The binder covers a broad face of strands on the bacterial UPF0237 protein UC3_00833, along with adjoining helices, a loop and the end of the chain. Methionines and threonines line much of this surface, with a more polar patch alongside. The binder is a nanobody (VHH). All structures and binding changes here are computed predictions, not observations.

Target sequence: MRGILTVVGKDKVGIIAGVSQELAALNLNILDVSQTIMDNYFTMMMVLSLEKSTVSFEEIREKLNVLGQSLGVTIHIQNEEIFNTMHKL

Starting binder: QLQLVESGGGLVQPGGSLRLSCAASGFTGKVLLMAWVRQPHGKGLEYIATIFIIDGNTYYSDSVKGRFTISRDNAKNTLYLQMNSLKPEDTAMYYCARLDLSGGGIHLYKGQGTQVTVSS

Modelled complex:
Amino acid sequence: MRGILTVVGKDKVGIIAGVSQELAALNLNILDVSQTIMDNYFTMMMVLSLEKSTVSFEEIREKLNVLGQSLGVTIHIQNEEIFNTMHKL
Amino acid sequence: QLQLVESGGGLVQPGGSLRLSCAASGFTGKVLLMAWVRQPHGKGLEYIATIFIIDGNTYYSDSVKGRFTISRDNAKNTLYLQMNSLKPEDTAMYYCARLDLSGGGIHLYKGQGTQVTVSS
Repeated sequence: MRGILTVVGKDKVGIIAGVSQELAALNLNILDVSQTIMDNYFTMMMVLSLEKSTVSFEEIREKLNVLGQSLGVTIHIQNEEIFNTMHKL
Repeated sequence: QLQLVESGGGLVQPGGSLRLSCAASGFTGKVLLMAWVRQPHGKGLEYIATIFIIDGNTYYSDSVKGRFTISRDNAKNTLYLQMNSLKPEDTAMYYCARLDLSGGGIHLYKGQGTQVTVSS
């Protein structure tokens, strides 16, 4: 099972360090990273492997949402399967 | 051709309301999110409201939380921003933004913007 993690915000360096630390704590492996920049904001997407996760998908989403609040950015994870079936939008 | 066209900006008194619209056309990628960003004169961009398209989750900056509402109409391919209890500090150029996944990467698009001015 894979997840699509999206981060939107400023301060790319501090954000990546915080996100990577949380992913390691949740035992989530990063399979791919993409990013783009708009002026003083960046958007980053990661594809994650959830197979070795220590917690449920809902707990992963909540922990990442809380992390985003503490880092001053938006962090959200979505199920890759649902995203692929929504390609028509 | 890809277009994001904002409308609904204008001059409004403090405490007033406005509704912004963003019409999207020509996009073929898988949309991850849409957002409203604003740029006060002489300042950088601020992400103020975000909607994740697949699950409909929304996020707001502290500066607008409780006053602004992001929504969308998939049938019309239109994004909205309802702005209530407007303050002078909300004066800015407001842009619609869209993040797509296509061609193996992510692509961020921003429209031309619509001006919102909150003044007596």

Numbering is sequential along each chain, rather than by an antibody scheme. Each round is compared with the parent sequence, the best design up to that point, and only improvements are carried forward.

## Round 1: K30E and I106L

K30E with I106L is predicted to bind more weakly than the parent sequence. In the parent, Lys30 lies against the target's Phe83 and His87, while Ile106 nestles among target residues Ser34 to Thr36 and Thr43 to Met45. The variant has no reliable modelled pose, and this round cannot separate the charge reversal from the change in shape.

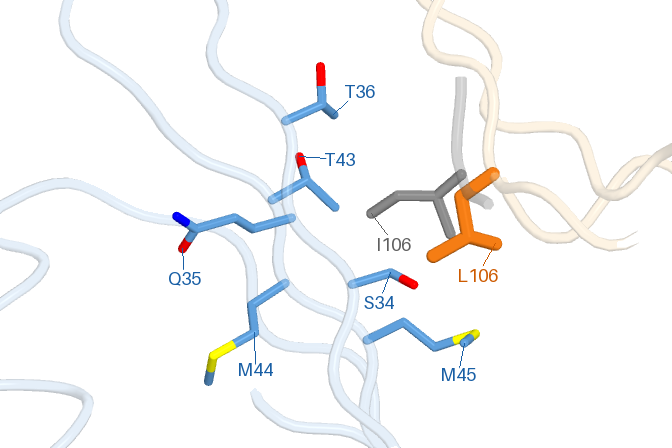
I106L overlaid on the parent's pose near target Ser34, Thr36 and Met45, with the old side chain gray, the new one orange and target residues blue. Only one of the repeated predictions is pictured each time, with dashes for its possible hydrogen bonds; the text goes by what most predictions agree on, which may be fewer bonds.

## Round 2: K30R

In silico, K30R should leave affinity about the same. Arginine keeps the positive charge and the contact with target Phe83, and hydrogen bonds to that residue's backbone and to target Asn84. Elsewhere, binder Asp55 loses its salt bridge to target Arg61, which may offset the gain.

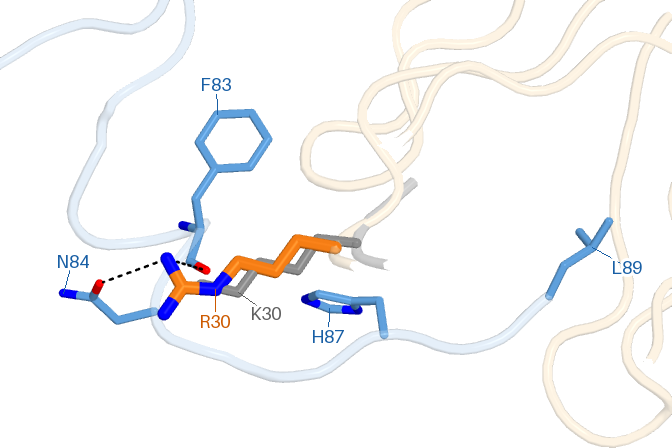
K30R beside target Phe83, Asn84 and His87.

## Round 3: F52Y

Introduced into this binder, F52Y is a predicted setback for binding. Binder Phe52 rests on the target's Thr6, Thr74 and His76. The added hydroxyl may lack room or a partner there, though the variant cannot be placed with confidence.

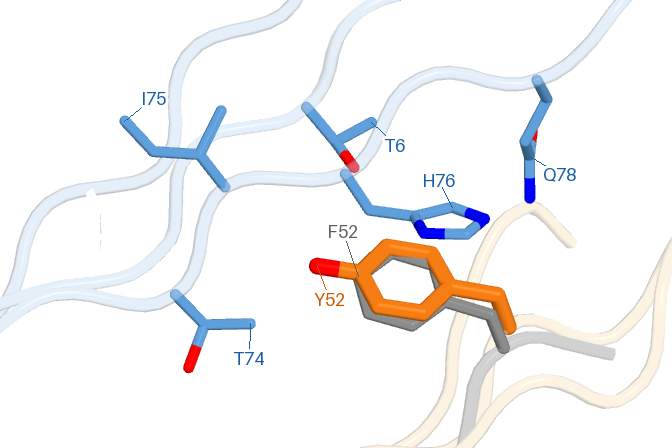
F52Y among target Thr6, Thr74 and His76.

## Round 4: I106L

If you make I106L alone, predicted binding goes down. Leucine is the same size as isoleucine but branches farther from the backbone, so the target strands carrying Ser34 and Met45 seem sensitive to shape. The new contacts are uncertain.

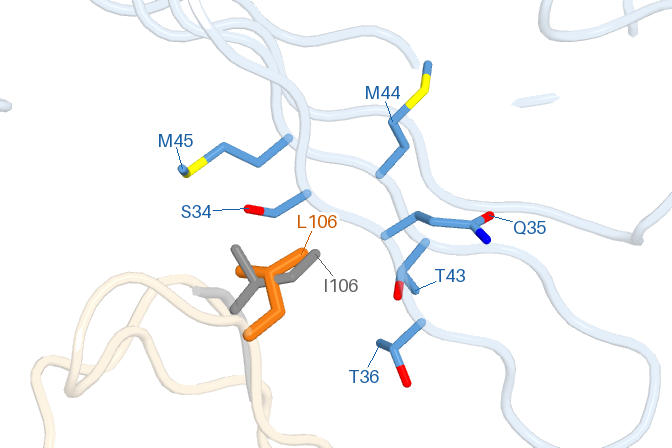
I106L against target Ser34 to Thr36 and Thr43 to Met45.

## Round 5: L32F and L99F

Against the parent sequence, L32F with L99F is modelled as weaker. Binder Leu32 meets target Phe83, and binder Leu99 meets target Thr43. Either larger ring could crowd its site, but there is no dependable structure to check.

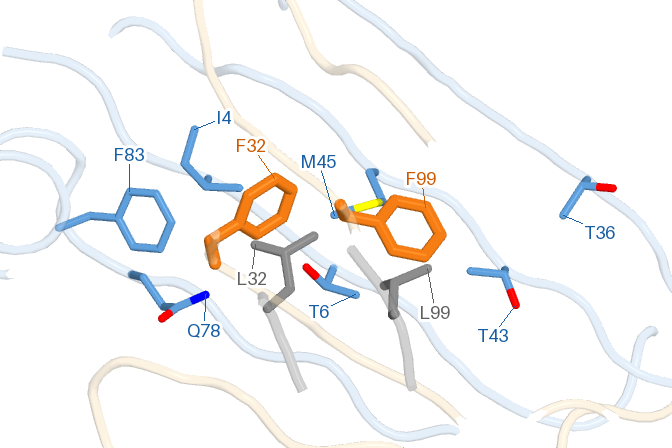
L32F and L99F with target Ile4, Thr43, Met45 and Phe83.

## Round 6: I54W and L108H

In silico, I54W with L108H should lower affinity. The parent's Ile54 contacts target Phe83 and Met86, and its Leu108 contacts target Thr36 and Met38. Tryptophan's bulk or histidine's polarity could be responsible, but the new arrangement is unresolved.

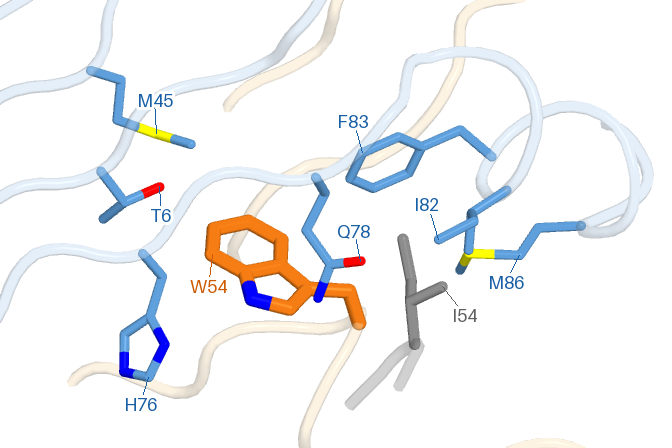
I54W near target Gln78, Phe83 and Met86.

## Round 7: D55R

D55R is a large setback for predicted binding. Binder Asp55 forms a salt bridge with target Arg61 and a hydrogen bond with target His76. Although the variant's pose is uncertain, arginine would plausibly turn that charge attraction into repulsion.

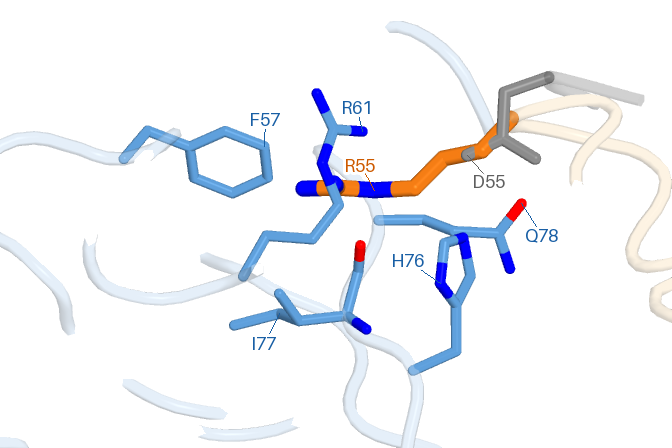
D55R overlaid on the parent's pose, with target Arg61 and His76.

## Round 8: I54G

If you make I54G, computed binding goes up, and this variant becomes the parent sequence. Isoleucine's contacts with target Phe83 and Met86 give way to a hydrogen bond from the binder's backbone to target Gln78. Removing the side chain may let the loop approach this polar partner.

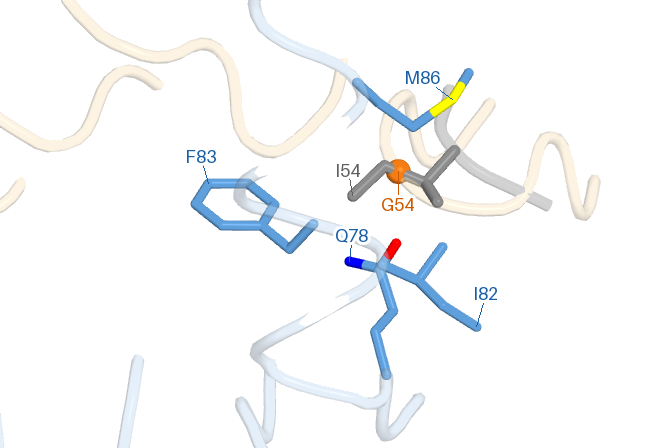
I54G beside target Gln78, Phe83 and Met86.

## Round 9: G54S

Compared with its glycine parent, G54S is predicted to be stronger, and it is kept. Serine hydrogen bonds to target Gln78 and restores contact with target Phe83, although binder Ile106 loses touch with target Met44. A small polar side chain appears to offer both bonding and packing here.

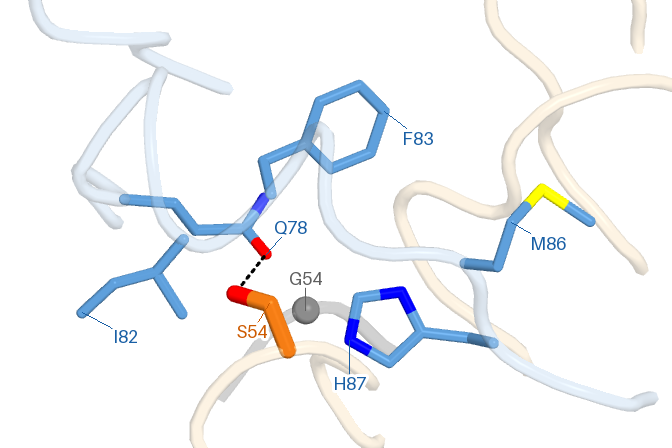
G54S beside target Gln78 and Phe83.

## Round 10: I53K and S54A

In silico, I53K with S54A should lower affinity sharply. Binder Ile53 only grazes target Gln78 and Leu89. Lysine brings a charge there, while alanine removes the serine hydroxyl near Gln78. Either could be costly, and no trustworthy pose distinguishes them.

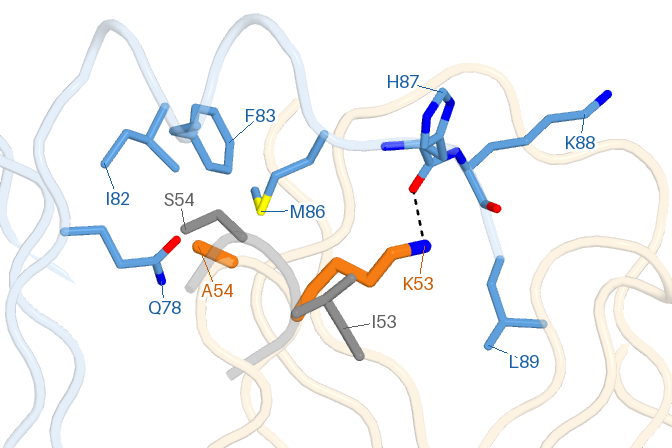
I53K and S54A with target Gln78, Phe83 and Leu89.

## Round 11: L108I

Introduced into this binder, L108I is a major predicted setback. Binder Leu108 leans on target Met38, and branching nearer the backbone may spoil that fit. With the new contacts unknown, the size of the loss is unexplained.

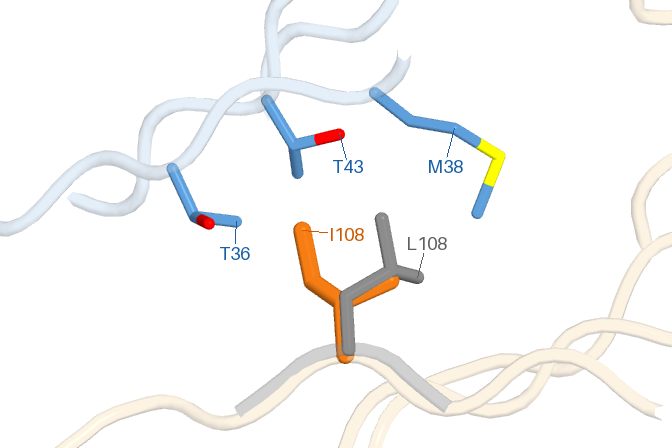
L108I overlaid on the parent's pose, with target Thr36, Met38 and Thr43.

## Round 12: L32Y and S54T

If you make L32Y and S54T, expected binding drops steeply. Binder Leu32 and Ser54 both touch target Phe83, and the serine also bonds to target Gln78. Enlarging both may overfill this area, but the pose is unreliable and neither replacement is tested alone.

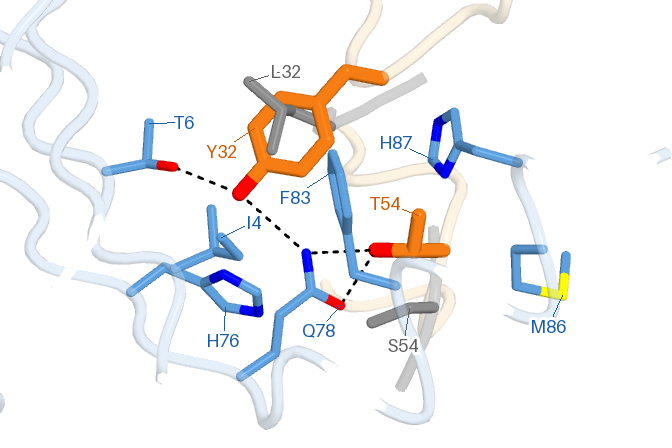
L32Y and S54T near target Ile4, Gln78 and Phe83.

## Round 13: L33T

L33T is computed to be far weaker than the parent sequence. Binder Leu33 just brushes target Thr6 and Val8, and threonine retains only the faint Thr6 contact. Binder Asn77 also loses its packing against target Leu89. A shorter, more polar residue may leave the site underfilled, though these modest changes hardly explain so large a loss.

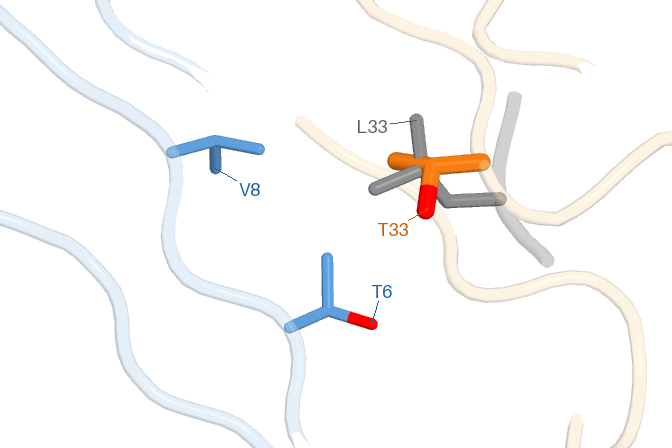
L33T opposite target Thr6 and Val8.

## Round 14: L33F and G105I

In silico, L33F with G105I should raise affinity, and both enter the parent sequence. Where leucine scarcely reached, binder Phe33 sits against target Thr6, Val8 and Thr43. Binder position 105 only skims target Ser34 before and after, and binder Asp55 loses packing against target His76. The contacts suggest that the ring fills spare space, but neither replacement's share is isolated.

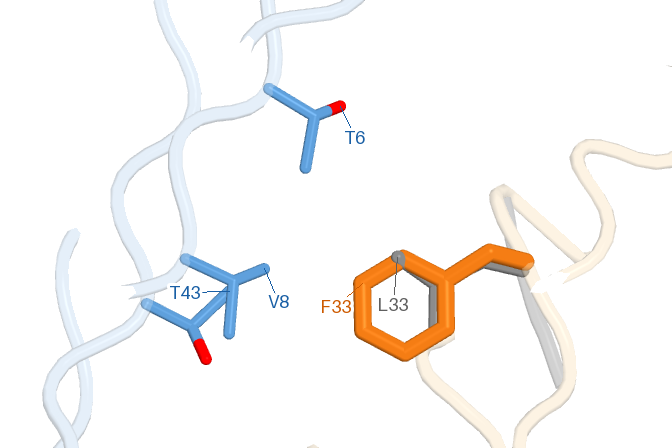
L33F opposite target Thr6, Val8 and Thr43.

## Round 15: N57G

N57G is a predicted improvement for binding and is carried forward. Binder Asn57 rests against target His76, which glycine hardly reaches. Elsewhere, binder Tyr47 gains a backbone hydrogen bond to target Tyr41, while binder Lys30 loses a hydrogen bond to target Asn84. Glycine's flexibility may help the binder settle, since local contacts alone do not explain the gain.

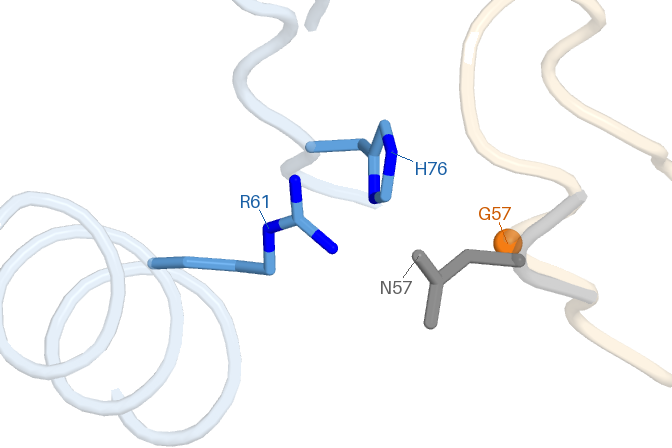
N57G near target Arg61 and His76.

## Round 16: I106L

If you make I106L in the current parent, modelled binding goes down. Leucine keeps most of isoleucine's neighbours but loses target Thr43 and the backbone hydrogen bond to target Ser34. Binder Gly104 picks up a backbone bond to that serine, apparently without making up the difference. As in round 4, branching seems to matter.

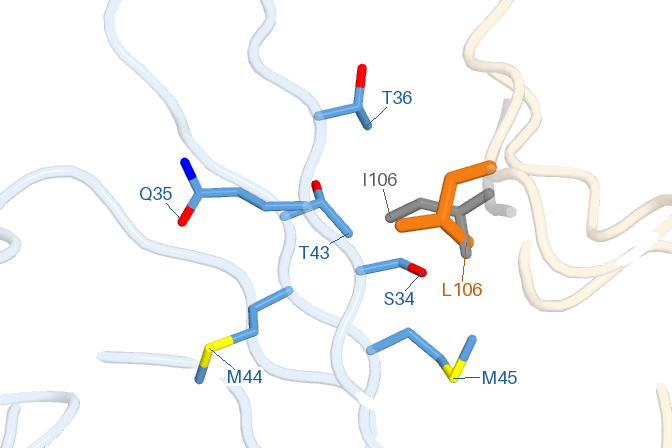
I106L with target Ser34, Thr36, Thr43 and Met45.

## Round 17: V31I and L101G

Relative to the parent sequence, V31I with L101G is predicted to be much weaker. Binder Val31 lightly touches target Phe83 and Leu89, whereas isoleucine contacts target Met86. Binder Leu101 covers target Met45 and Phe83, but glycine leaves only a trace of the latter contact. Binder Leu32 now reaches Met45. The missing leucine is a likely cause, though it is not tested separately.

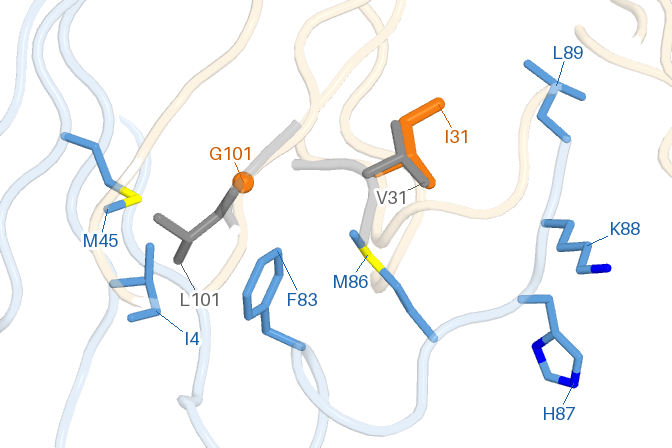
V31I and L101G with target Met45, Phe83, Met86 and Leu89.

## Round 18: K30I

In silico, K30I should greatly lower affinity. In this parent's model, Lys30 lies along target Phe83 and Asn84 and hydrogen bonds to the latter's backbone. Isoleucine contacts target Phe83 and His87 but makes no such bond. Since arginine is tolerated, the site seems to suit a long, positively charged hydrogen bond donor.

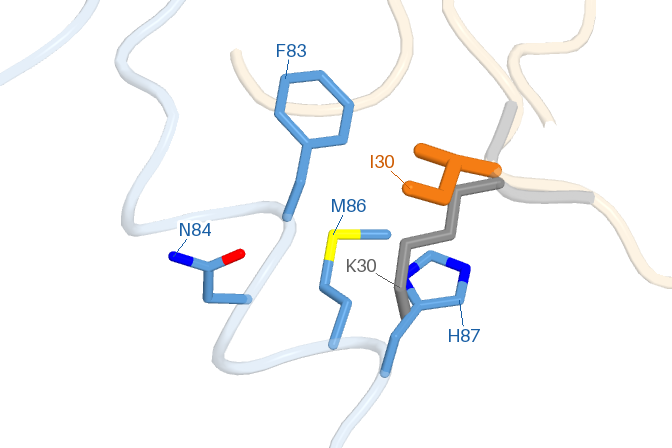
K30I beside target Phe83, Asn84 and His87.

## The resulting design

The best design overall is that of round 15, carrying L33F, I54S, N57G and G105I. It is predicted to bind far better than the start, and its interface is modelled with confidence.

Final binder: QLQLVESGGGLVQPGGSLRLSCAASGFTGKVLFMAWVRQPHGKGLEYIATIFISDGGTYYSDSVKGRFTISRDNAKNTLYLQMNSLKPEDTAMYYCARLDLSGGIIHLYKGQGTQVTVSS

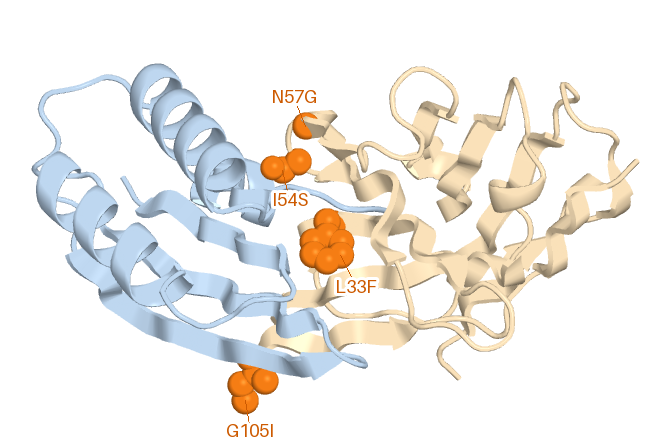
The final complex, with the target pale blue, the binder pale orange and side chains that differ from the start as orange spheres.

Across the target's strands, the predictions favor closely fitted hydrophobic side chains. The binder places Phe52 on target Thr6, Thr74 and His76, Leu101 on target Met45 and helical Phe83, Ile106 near target Ser34 and Thr43, and Leu108 on target Met38. Binder Phe33, tested only alongside Ile105, covers target Val8 and its neighbours.

Around this core, they favor specific polar partners: aspartate at binder position 55 for target Arg61, a small serine at 54 for target Gln78, and lysine or arginine at 30 near target Asn84. Glycine is preferred to asparagine at 57.

They argue against reversing the charge at binder position 55, adding a hydroxyl at 52, placing threonine at 33 or isoleucine at 30, and exchanging leucine and isoleucine at 106 or 108. Larger rings at 32, 54 and 99 and glycine at 101 also look unfavorable, though that evidence comes only from paired replacements.